# Designing an antibody Fv against an archaeal PRC-barrel protein

The target is a PRC-barrel domain-containing protein from Archaea. The site spans strands, a short helix and loops, mixing hydrophobic and charged side chains.

Target sequence: MTDMRSDELRSRPVILPDGRVLGMVHDAIVDVESTSITHLFVTSPPPQIVEDSIHIAIPWRWVRSIGDVVVLRWFPQTPIPKSR

Starting Fv: VH: QVQLQQSGPELVRPGVSVKISCKGSGHTFTDYTMHWVRQSHVKSLEWIGVIYPFDGVANYNQRFKGKATMTVDKSSSTAYLELARLTSEDSAIYYCSRSRILAIGQLDYWGQGTTLTVSS VL: DIMLTQSPLSLPVSLGDQASISCRSSQGYSAELSSLLMEWYLQKPGQSPKLLIYKASSRASGVPDRFSGSGSGTDFILKISRVEAEDLGVYYCFQGSPTSSTFGGGTKLEIK

Predicted complex (target, then binder):
């Protein structure tokens, strides 16, 4: 998995553990030292999942599997809140 | 009301370690990430790293690997920054700051800062 | 590492003036992503930094509309349309990722 080129992930849907679609992979962050993907950027996620549709960086360690879609092993059960 | 309350000033000798605390209140600790930033006259603001209280994993700025260790105690809603083998170059004000979990940057609340003075 | 270069380092103004502060990034991200990751912070004397602008141009909660951010790619600008006394302090640009984030060197906005 960590040998996959970052552009190969672009535009794959990201699927939450409960089956909801979080959005599409916009880009990946690669650590220069290890040349491994560390995070996936998702832009404009649904506001029902992420308040104000802010852009998010999903830690690679939260990815369960990668195929035609990216499936997450974990995601917060409530909307990611804005400041109180 | 969101607050990040940091531990008090430290005056220490070179070569020792110090541990600074940052207690969050007014928000769910695990819904946010904690960042550490230091400020000196020489380097201005430097980002040290981020820790995810949810799973305790930290990402460090390369410059601070081996110098800084970030930890959290979820039960007390407290983040810690430990600095090892202190030199005078580590003298600075150290801030904790939070962002929403998974957000990129957007450091919306900051602690009051902890002044560290490393004096021979 | 991305380097952020701010200019000017010191910006003396009279109250009511317009002020412009520039931030240039060394590179590292696509032009679109670079803007998404660009932020501005203000540190007033004796205070902790506070978020002013995120995503290059979005004002944080409670930030007056006299503050505006713009730019794309590697060049970003913060403008203050009419400087007030409470706007004095040091302005920092900020950009990065969860593994590598950088502040600019700061621009001190001060009275002439």
């Amino acid at each position: 998995m960590t040998d996959m080129r970052s552009d190969e992930l672009r535009s794959r849907p990201v699927i939450l553990p409960d089956g909801r679609v979080l959005g599409m992979v916009h880009d990946a962050i690669v650590d220069v030292e290890s040349t491994s993907i560390t995070h996936l950027f998702v832009t404009s996620p649904p506001p029902q999942i992420v308040e104000d549709s802010i852009h998010i960086a999903i830690p690679w360690r939260w990815v369960r599997s990668i195929g035609d879609v990216v499936v997450l092993r974990w995601f917060p059960q409530t909307p990611i809140p804005k400041s109180r | 009301q969101v607050q990040l309350q940091q531990s008090g000033p430290e005056l220490v000798r070179p070569g020792v370690s110090v541990k600074i605390s940052c207690k969050g209140s007014g928000h769910t600790f695990t819904d946010y990430t904690m960042h550490w930033v230091r400020q000196s006259h020489v380097k201005s603001l430097e980002w040290i790293g981020v820790i995810y209280p949810f799973d305790g994993v930290a990402n460090y700025n390369q410059r601070f690997k081996g110098k800084a260790t970030m930890t959290v105690d979820k039960s007390s809603s407290t983040a810690y920054l430990e600095l090892a083998r202190l030199t005078s170059e580590d003298s600075a004000i150290y801030y904790c700051s939070r962002s929403r979990i998974l957000a990129i940057g957007q450091l919306d609340y900051w602690g009051q800062g902890t002044t560290l003075t490393v004096s021979s | 590492d991305i380097m952020l270069t701010q200019s000017p380092l010191s910006l003396p103004v009279s109250l009511g003036d317009q002020a412009s502060i520039s931030c240039r990034s060394s590179q590292g991200y696509s032009a679109e992503l670079s803007s998404l990751l660009m932020e501005w912070y203000l540190q007033k004397p004796g205070q902790s930094p506070k978020l002013l602008i995120y995503k290059a141009s979005s004002r944080a909660s409670g930030v007056p509309d006299r503050f505006s951010g713009s730019g794309s790619g590697t060049d970003f600008i913060l403008k203050i349309s009419r400087v007030e006394a409470e706007d004095l302090g040091v302005y920092y640009c900020f950009q990065g990722s969860p593994t590598s984030s950088t502040f600019g060197g700061g621009t001190k906005l001060e009275i002439k």

All structures and effects described here are computational predictions judged at the interface, not measurements. Numbering runs sequentially along each chain, and binder residues are marked heavy-chain or light-chain.

## Step 1

How does heavy-chain Leu102→Lys + light-chain Pro98→Arg rate as a modification to binding?

Result: Very harmful, the prediction says. Heavy-chain Leu102 sits among target Ile56, Pro59, Trp62, Phe75 and Ile80, while light-chain Pro98 rests on target Ile29 and His39. The variant cannot be placed reliably, perhaps because charges suit these largely nonpolar surfaces poorly.

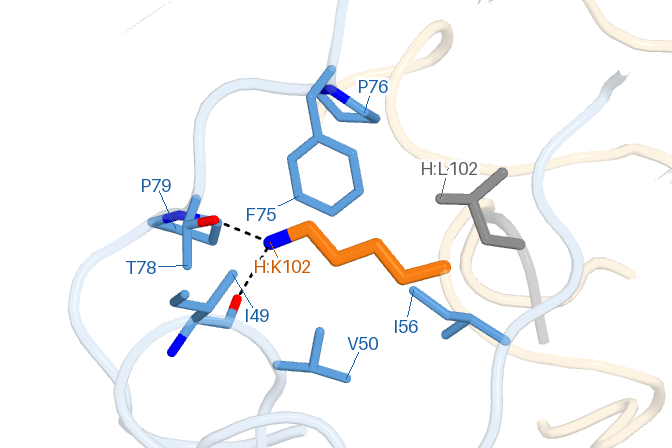
Heavy-chain Leu102→Lys, old side chain gray and new orange, with target residues including Ile56 and Phe75 in blue. Throughout, dashed lines are the polar contacts of just the one model drawn; the text goes by what most predictions agree on, which may be fewer bonds.

## Step 2

Will the target be bound less tightly after heavy-chain Thr28→Tyr + Asp31→Val?

Result: No, about equally tightly, as modelled. The tyrosine only grazes target Gln77. The valine settles against target Pro81, but heavy-chain Arg100 stops packing there, possibly an even trade.

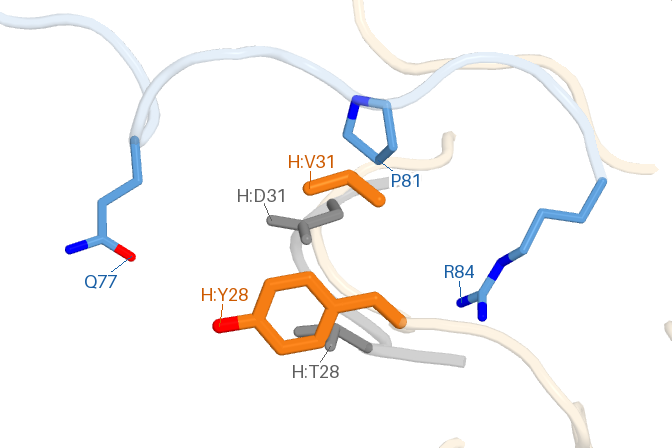
Heavy-chain Thr28→Tyr + Asp31→Val with target Gln77, Pro81 and Arg84.

## Step 3

What does heavy-chain Val57→Leu + light-chain Pro98→Thr do to recognition of the target?

Result: Predicted recognition suffers greatly. The leucine keeps valine's contact with target Arg61, while the threonine keeps target His39 but loses Ile29. Heavy-chain Arg100 also loses its hydrogen bond to the target Glu51 backbone. Either loss could contribute.

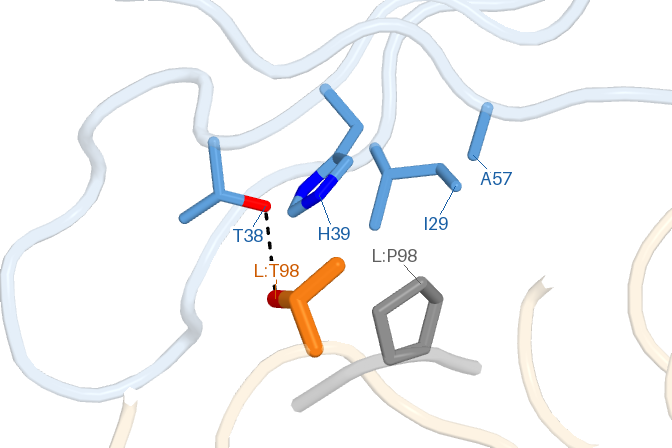
Light-chain Pro98→Thr with target Ile29, Thr38, His39 and Ala57.

## Step 4

How would you rate heavy-chain Leu102→Lys + Tyr109→Thr for binding?

Result: Very harmful, by prediction. No dependable binding arrangement emerges. The tyrosine only brushes target Ser83 and Arg84, so the likelier cause is again lysine replacing a leucine in hydrophobic surroundings.

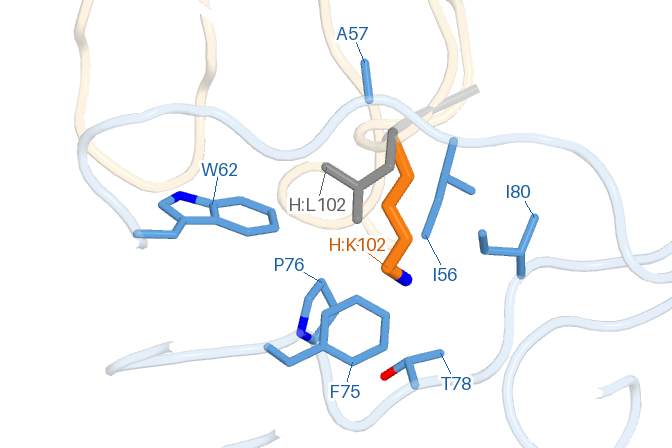
Heavy-chain Leu102→Lys with target Ile56, Trp62, Phe75 and Ile80.

## Step 5

Will the target be held less tightly after heavy-chain Tyr52→Arg + Arg100→Tyr?

Result: Yes, less tightly, as computed. The new arginine lacks tyrosine's hydrogen bond to target His39 and puts positive charge beside target Arg61. The new tyrosine lies against target Ile80 and Pro81 but forfeits hydrogen bonds to the Glu51 and Pro81 backbones. Neighbouring heavy-chain residues lose packing too.

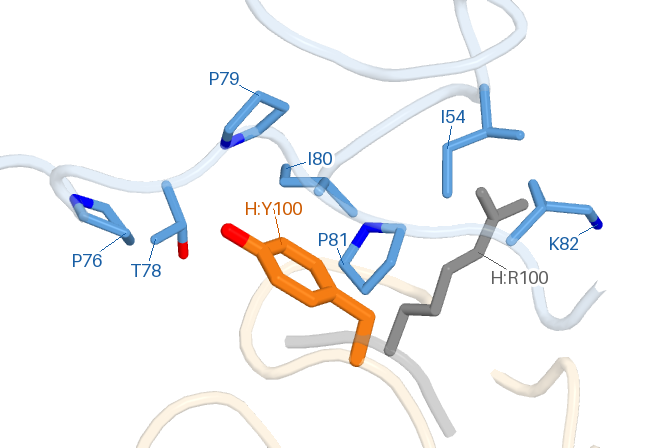
Heavy-chain Arg100→Tyr with target Ile54, Ile80, Pro81 and Lys82.

## Step 6

How does heavy-chain Tyr109→Asn + light-chain Ser97→Asn affect recognition?

Result: Predicted recognition looks essentially the same. Faint heavy-chain contacts with target Ser83 and Arg84 disappear, and the light-chain asparagine just reaches target Ile29. Light-chain Lys55 leaves target His55 at no evident cost.

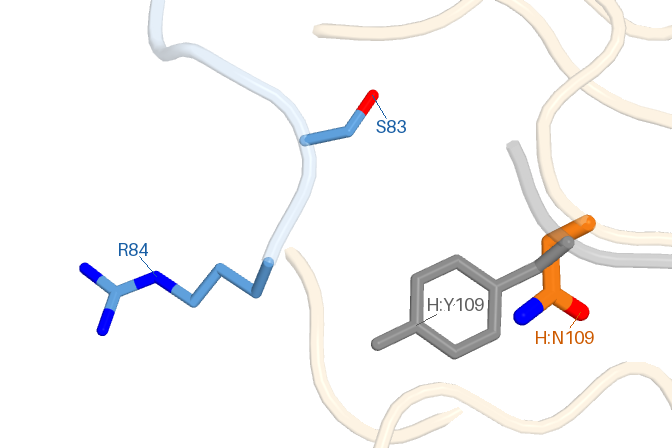
Heavy-chain Tyr109→Asn with target Ser83 and Arg84.

## Step 7

How does heavy-chain Asn59→Arg + Ile104→Pro rate as a change to binding?

Result: Harmful, according to the model. The arginine meets target Thr38, where asparagine skims His39. The proline keeps target Phe41 but exchanges Ala57 for His55, and heavy-chain Leu102 loses target Pro59. Proline's constrained backbone may distort CDR-H3.

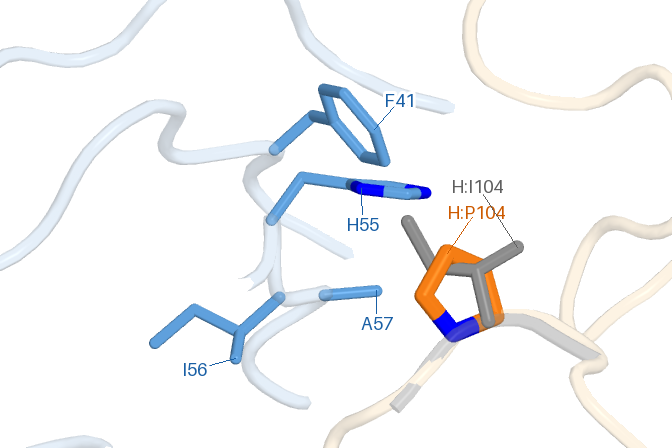
Heavy-chain Ile104→Pro with target Phe41, His55, Ile56 and Ala57.

## Step 8

Will binding be looser after heavy-chain Phe54→Leu + Asp55→Asn?

Result: Yes, it is predicted to be much looser. These substitutions remove a ring lying against target Trp62 and Trp74, and the charge forming a salt bridge with target Arg61. The variant's placement is uncertain, so its new contacts are unknown.

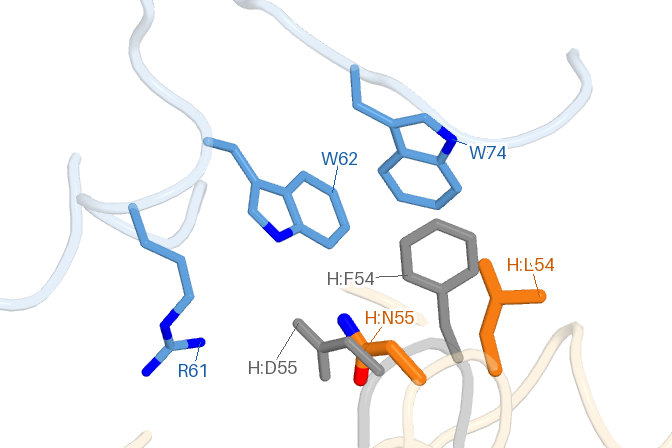
Heavy-chain Phe54→Leu + Asp55→Asn with target Arg61, Trp62 and Trp74.

## Step 9

What is the effect of heavy-chain Tyr32→Phe + Tyr52→Arg on recognition?

Result: Modelled recognition suffers greatly. No trustworthy complex is obtained. Heavy-chain Tyr32 merely skims target Pro81 and Lys82, so suspicion falls on the arginine, which in step 5 lacks the bond to target His39 and approaches positively charged Arg61.

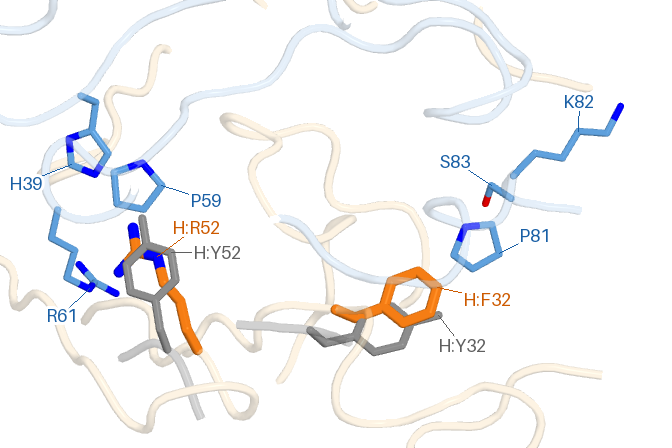
Heavy-chain Tyr32→Phe + Tyr52→Arg with target His39, Pro59, Arg61 and Pro81.

## Step 10

How would you rate light-chain Glu32→Leu + Leu37→Arg for binding?

Result: Roughly neutral, by prediction. The new leucine firms up a marginal contact with target His26. That may offset the arginine's loss of target Phe41 and the departure of light-chain Lys55 from target His55. The starting design remains the running best.

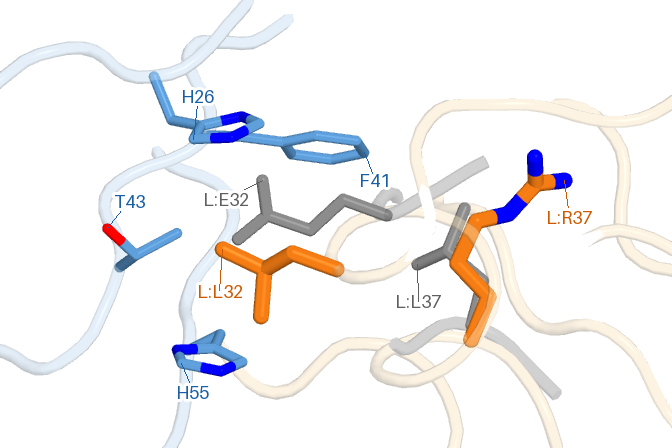
Light-chain Glu32→Leu + Leu37→Arg with target His26, Phe41 and His55.

## Step 11

Will the target be bound less tightly after light-chain Ser30→Arg + Ser97→Leu?

Result: No, more tightly, as modelled, and this becomes the running best. Neither serine engages the target steadily. The arginine forms a salt bridge with target Asp27, despite nearby Arg10, and the leucine covers hydrophobic target Ile29; either may help. Elsewhere, heavy-chain Asp55 and Arg100 gain hydrogen bonds to target Trp62 and the Ile80 backbone respectively, while heavy-chain Ile104 loses target Ala57.

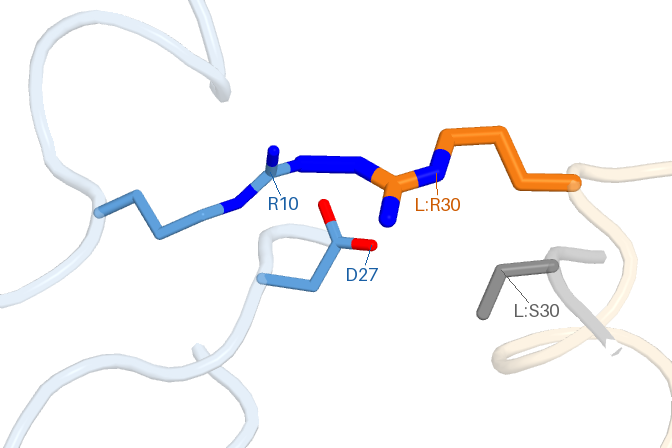
Light-chain Ser30→Arg with target Arg10 and Asp27.

## Step 12

What does light-chain Leu33→Phe + Thr99→Ala do to recognition?

Result: Predicted recognition improves, and both substitutions join the running best. The phenylalanine keeps target Phe41 and adds Ile29, the alanine retains target Thr38, and light-chain Pro98 gains target Ala57. Broader hydrophobic coverage plausibly outweighs some contacts lost by heavy-chain Arg100 and Ile104.

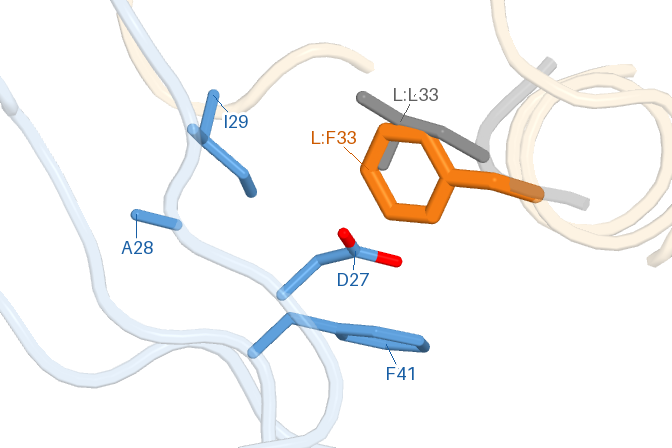
Light-chain Leu33→Phe with target Asp27, Ile29 and Phe41.

## Step 13

How does heavy-chain Phe54→Val + Ile101→Leu rate as a modification to binding?

Result: Beneficial, the prediction says, and both enter the running best. The valine retains target Trp62 and Trp74, the leucine retains target Trp62 and Ile80, and both give up Pro76. These contacts do not explain the gain. The ring's dispensability hints that the lost charge matters in step 8, though no variant isolates it.

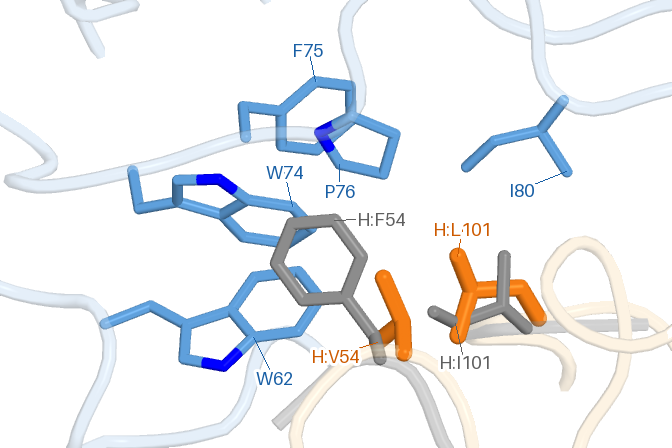
Heavy-chain Phe54→Val + Ile101→Leu with target Trp62, Trp74, Pro76 and Ile80.

## Step 14

Will the target be held less tightly after heavy-chain Arg100→Ser + Tyr109→Asp?

Result: No, about equally tightly, as computed, so the running best stands. The serine still bonds to the target Pro81 backbone but loses Glu51 and Ile54. The aspartate replaces packing against target Arg84 with a salt bridge, which may compensate.

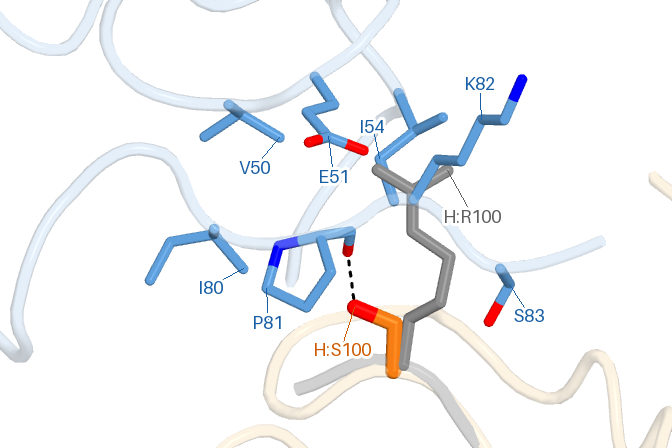
Heavy-chain Arg100→Ser with target Glu51, Ile54, Pro81 and Lys82.

## Step 15

How does heavy-chain Asp31→Arg + Asn59→His affect recognition?

Result: Modelled recognition looks essentially the same, and neither substitution is kept. The arginine hydrogen-bonds to the backbones of target Gln77 and Pro79, and the histidine rests on target His39. However, heavy-chain Val54 loses target Trp62, and heavy-chain Leu102 loses target Ala57 and Ile80. Peripheral gains seem to cancel against central losses.

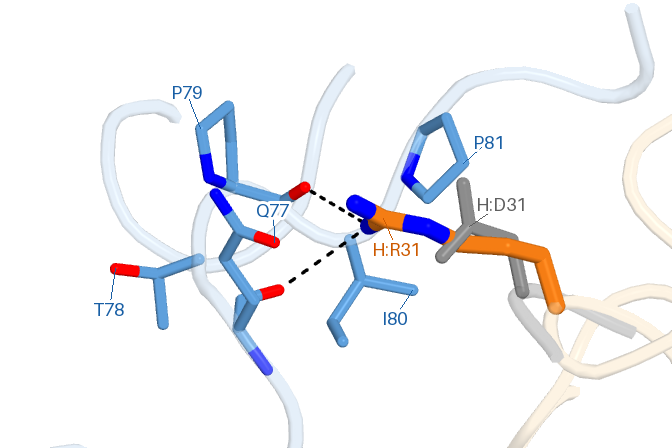
Heavy-chain Asp31→Arg with target Gln77, Pro79 and Pro81.

## Step 16

How would you rate heavy-chain Leu102→Gly + light-chain Phe33→Met for binding?

Result: Very harmful, by prediction. The glycine preserves the backbone hydrogen bond with target Ala57 but none of leucine's packing. The methionine still covers target Ile29 and Phe41 and adds Asp27, so the emptied hydrophobic pocket is the likelier cause.

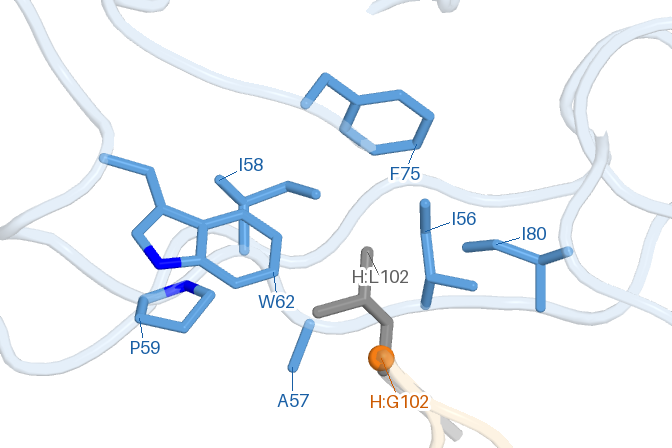
Heavy-chain Leu102→Gly with target Ile56, Ala57, Pro59, Trp62 and Phe75.

## The overall best and what this target wants

The best design comes from step 13 and is predicted to bind far better than the start. It carries heavy-chain Phe54→Val + Ile101→Leu and light-chain Ser30→Arg + Leu33→Phe + Ser97→Leu + Thr99→Ala.

Final Fv: VH: QVQLQQSGPELVRPGVSVKISCKGSGHTFTDYTMHWVRQSHVKSLEWIGVIYPVDGVANYNQRFKGKATMTVDKSSSTAYLELARLTSEDSAIYYCSRSRLLAIGQLDYWGQGTTLTVSS VL: DIMLTQSPLSLPVSLGDQASISCRSSQGYRAEFSSLLMEWYLQKPGQSPKLLIYKASSRASGVPDRFSGSGSGTDFILKISRVEAEDLGVYYCFQGLPASSTFGGGTKLEIK

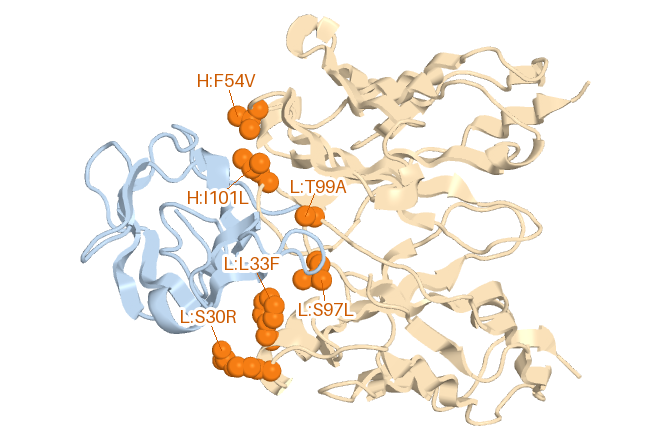
The final complex, target pale blue and binder pale orange, with side chains that differ from the start as orange spheres.

The predictions favor a hydrophobic anchor at heavy-chain 102, where leucine fills the pocket around target Ile56, Trp62, Phe75 and Ile80. Beside it, they favor aliphatic side chains at heavy-chain 54 and 101, heavy-chain Tyr52 bonding to target His39, and heavy-chain Asp55 pairing with target Arg61. Light-chain Phe33 and Pro98 supply nonpolar cover around target Ile29, and light-chain Arg30 offers a positive partner for target Asp27.

Because the substitutions come in pairs, individual preferences remain inferences. The predictions argue against lysine or glycine at heavy-chain 102, arginine at heavy-chain 52 and polar replacements for light-chain Pro98, and more tentatively against proline at heavy-chain 104 or neutralising heavy-chain Asp55. Extra contacts at the rim appear to bring little when central packing is lost.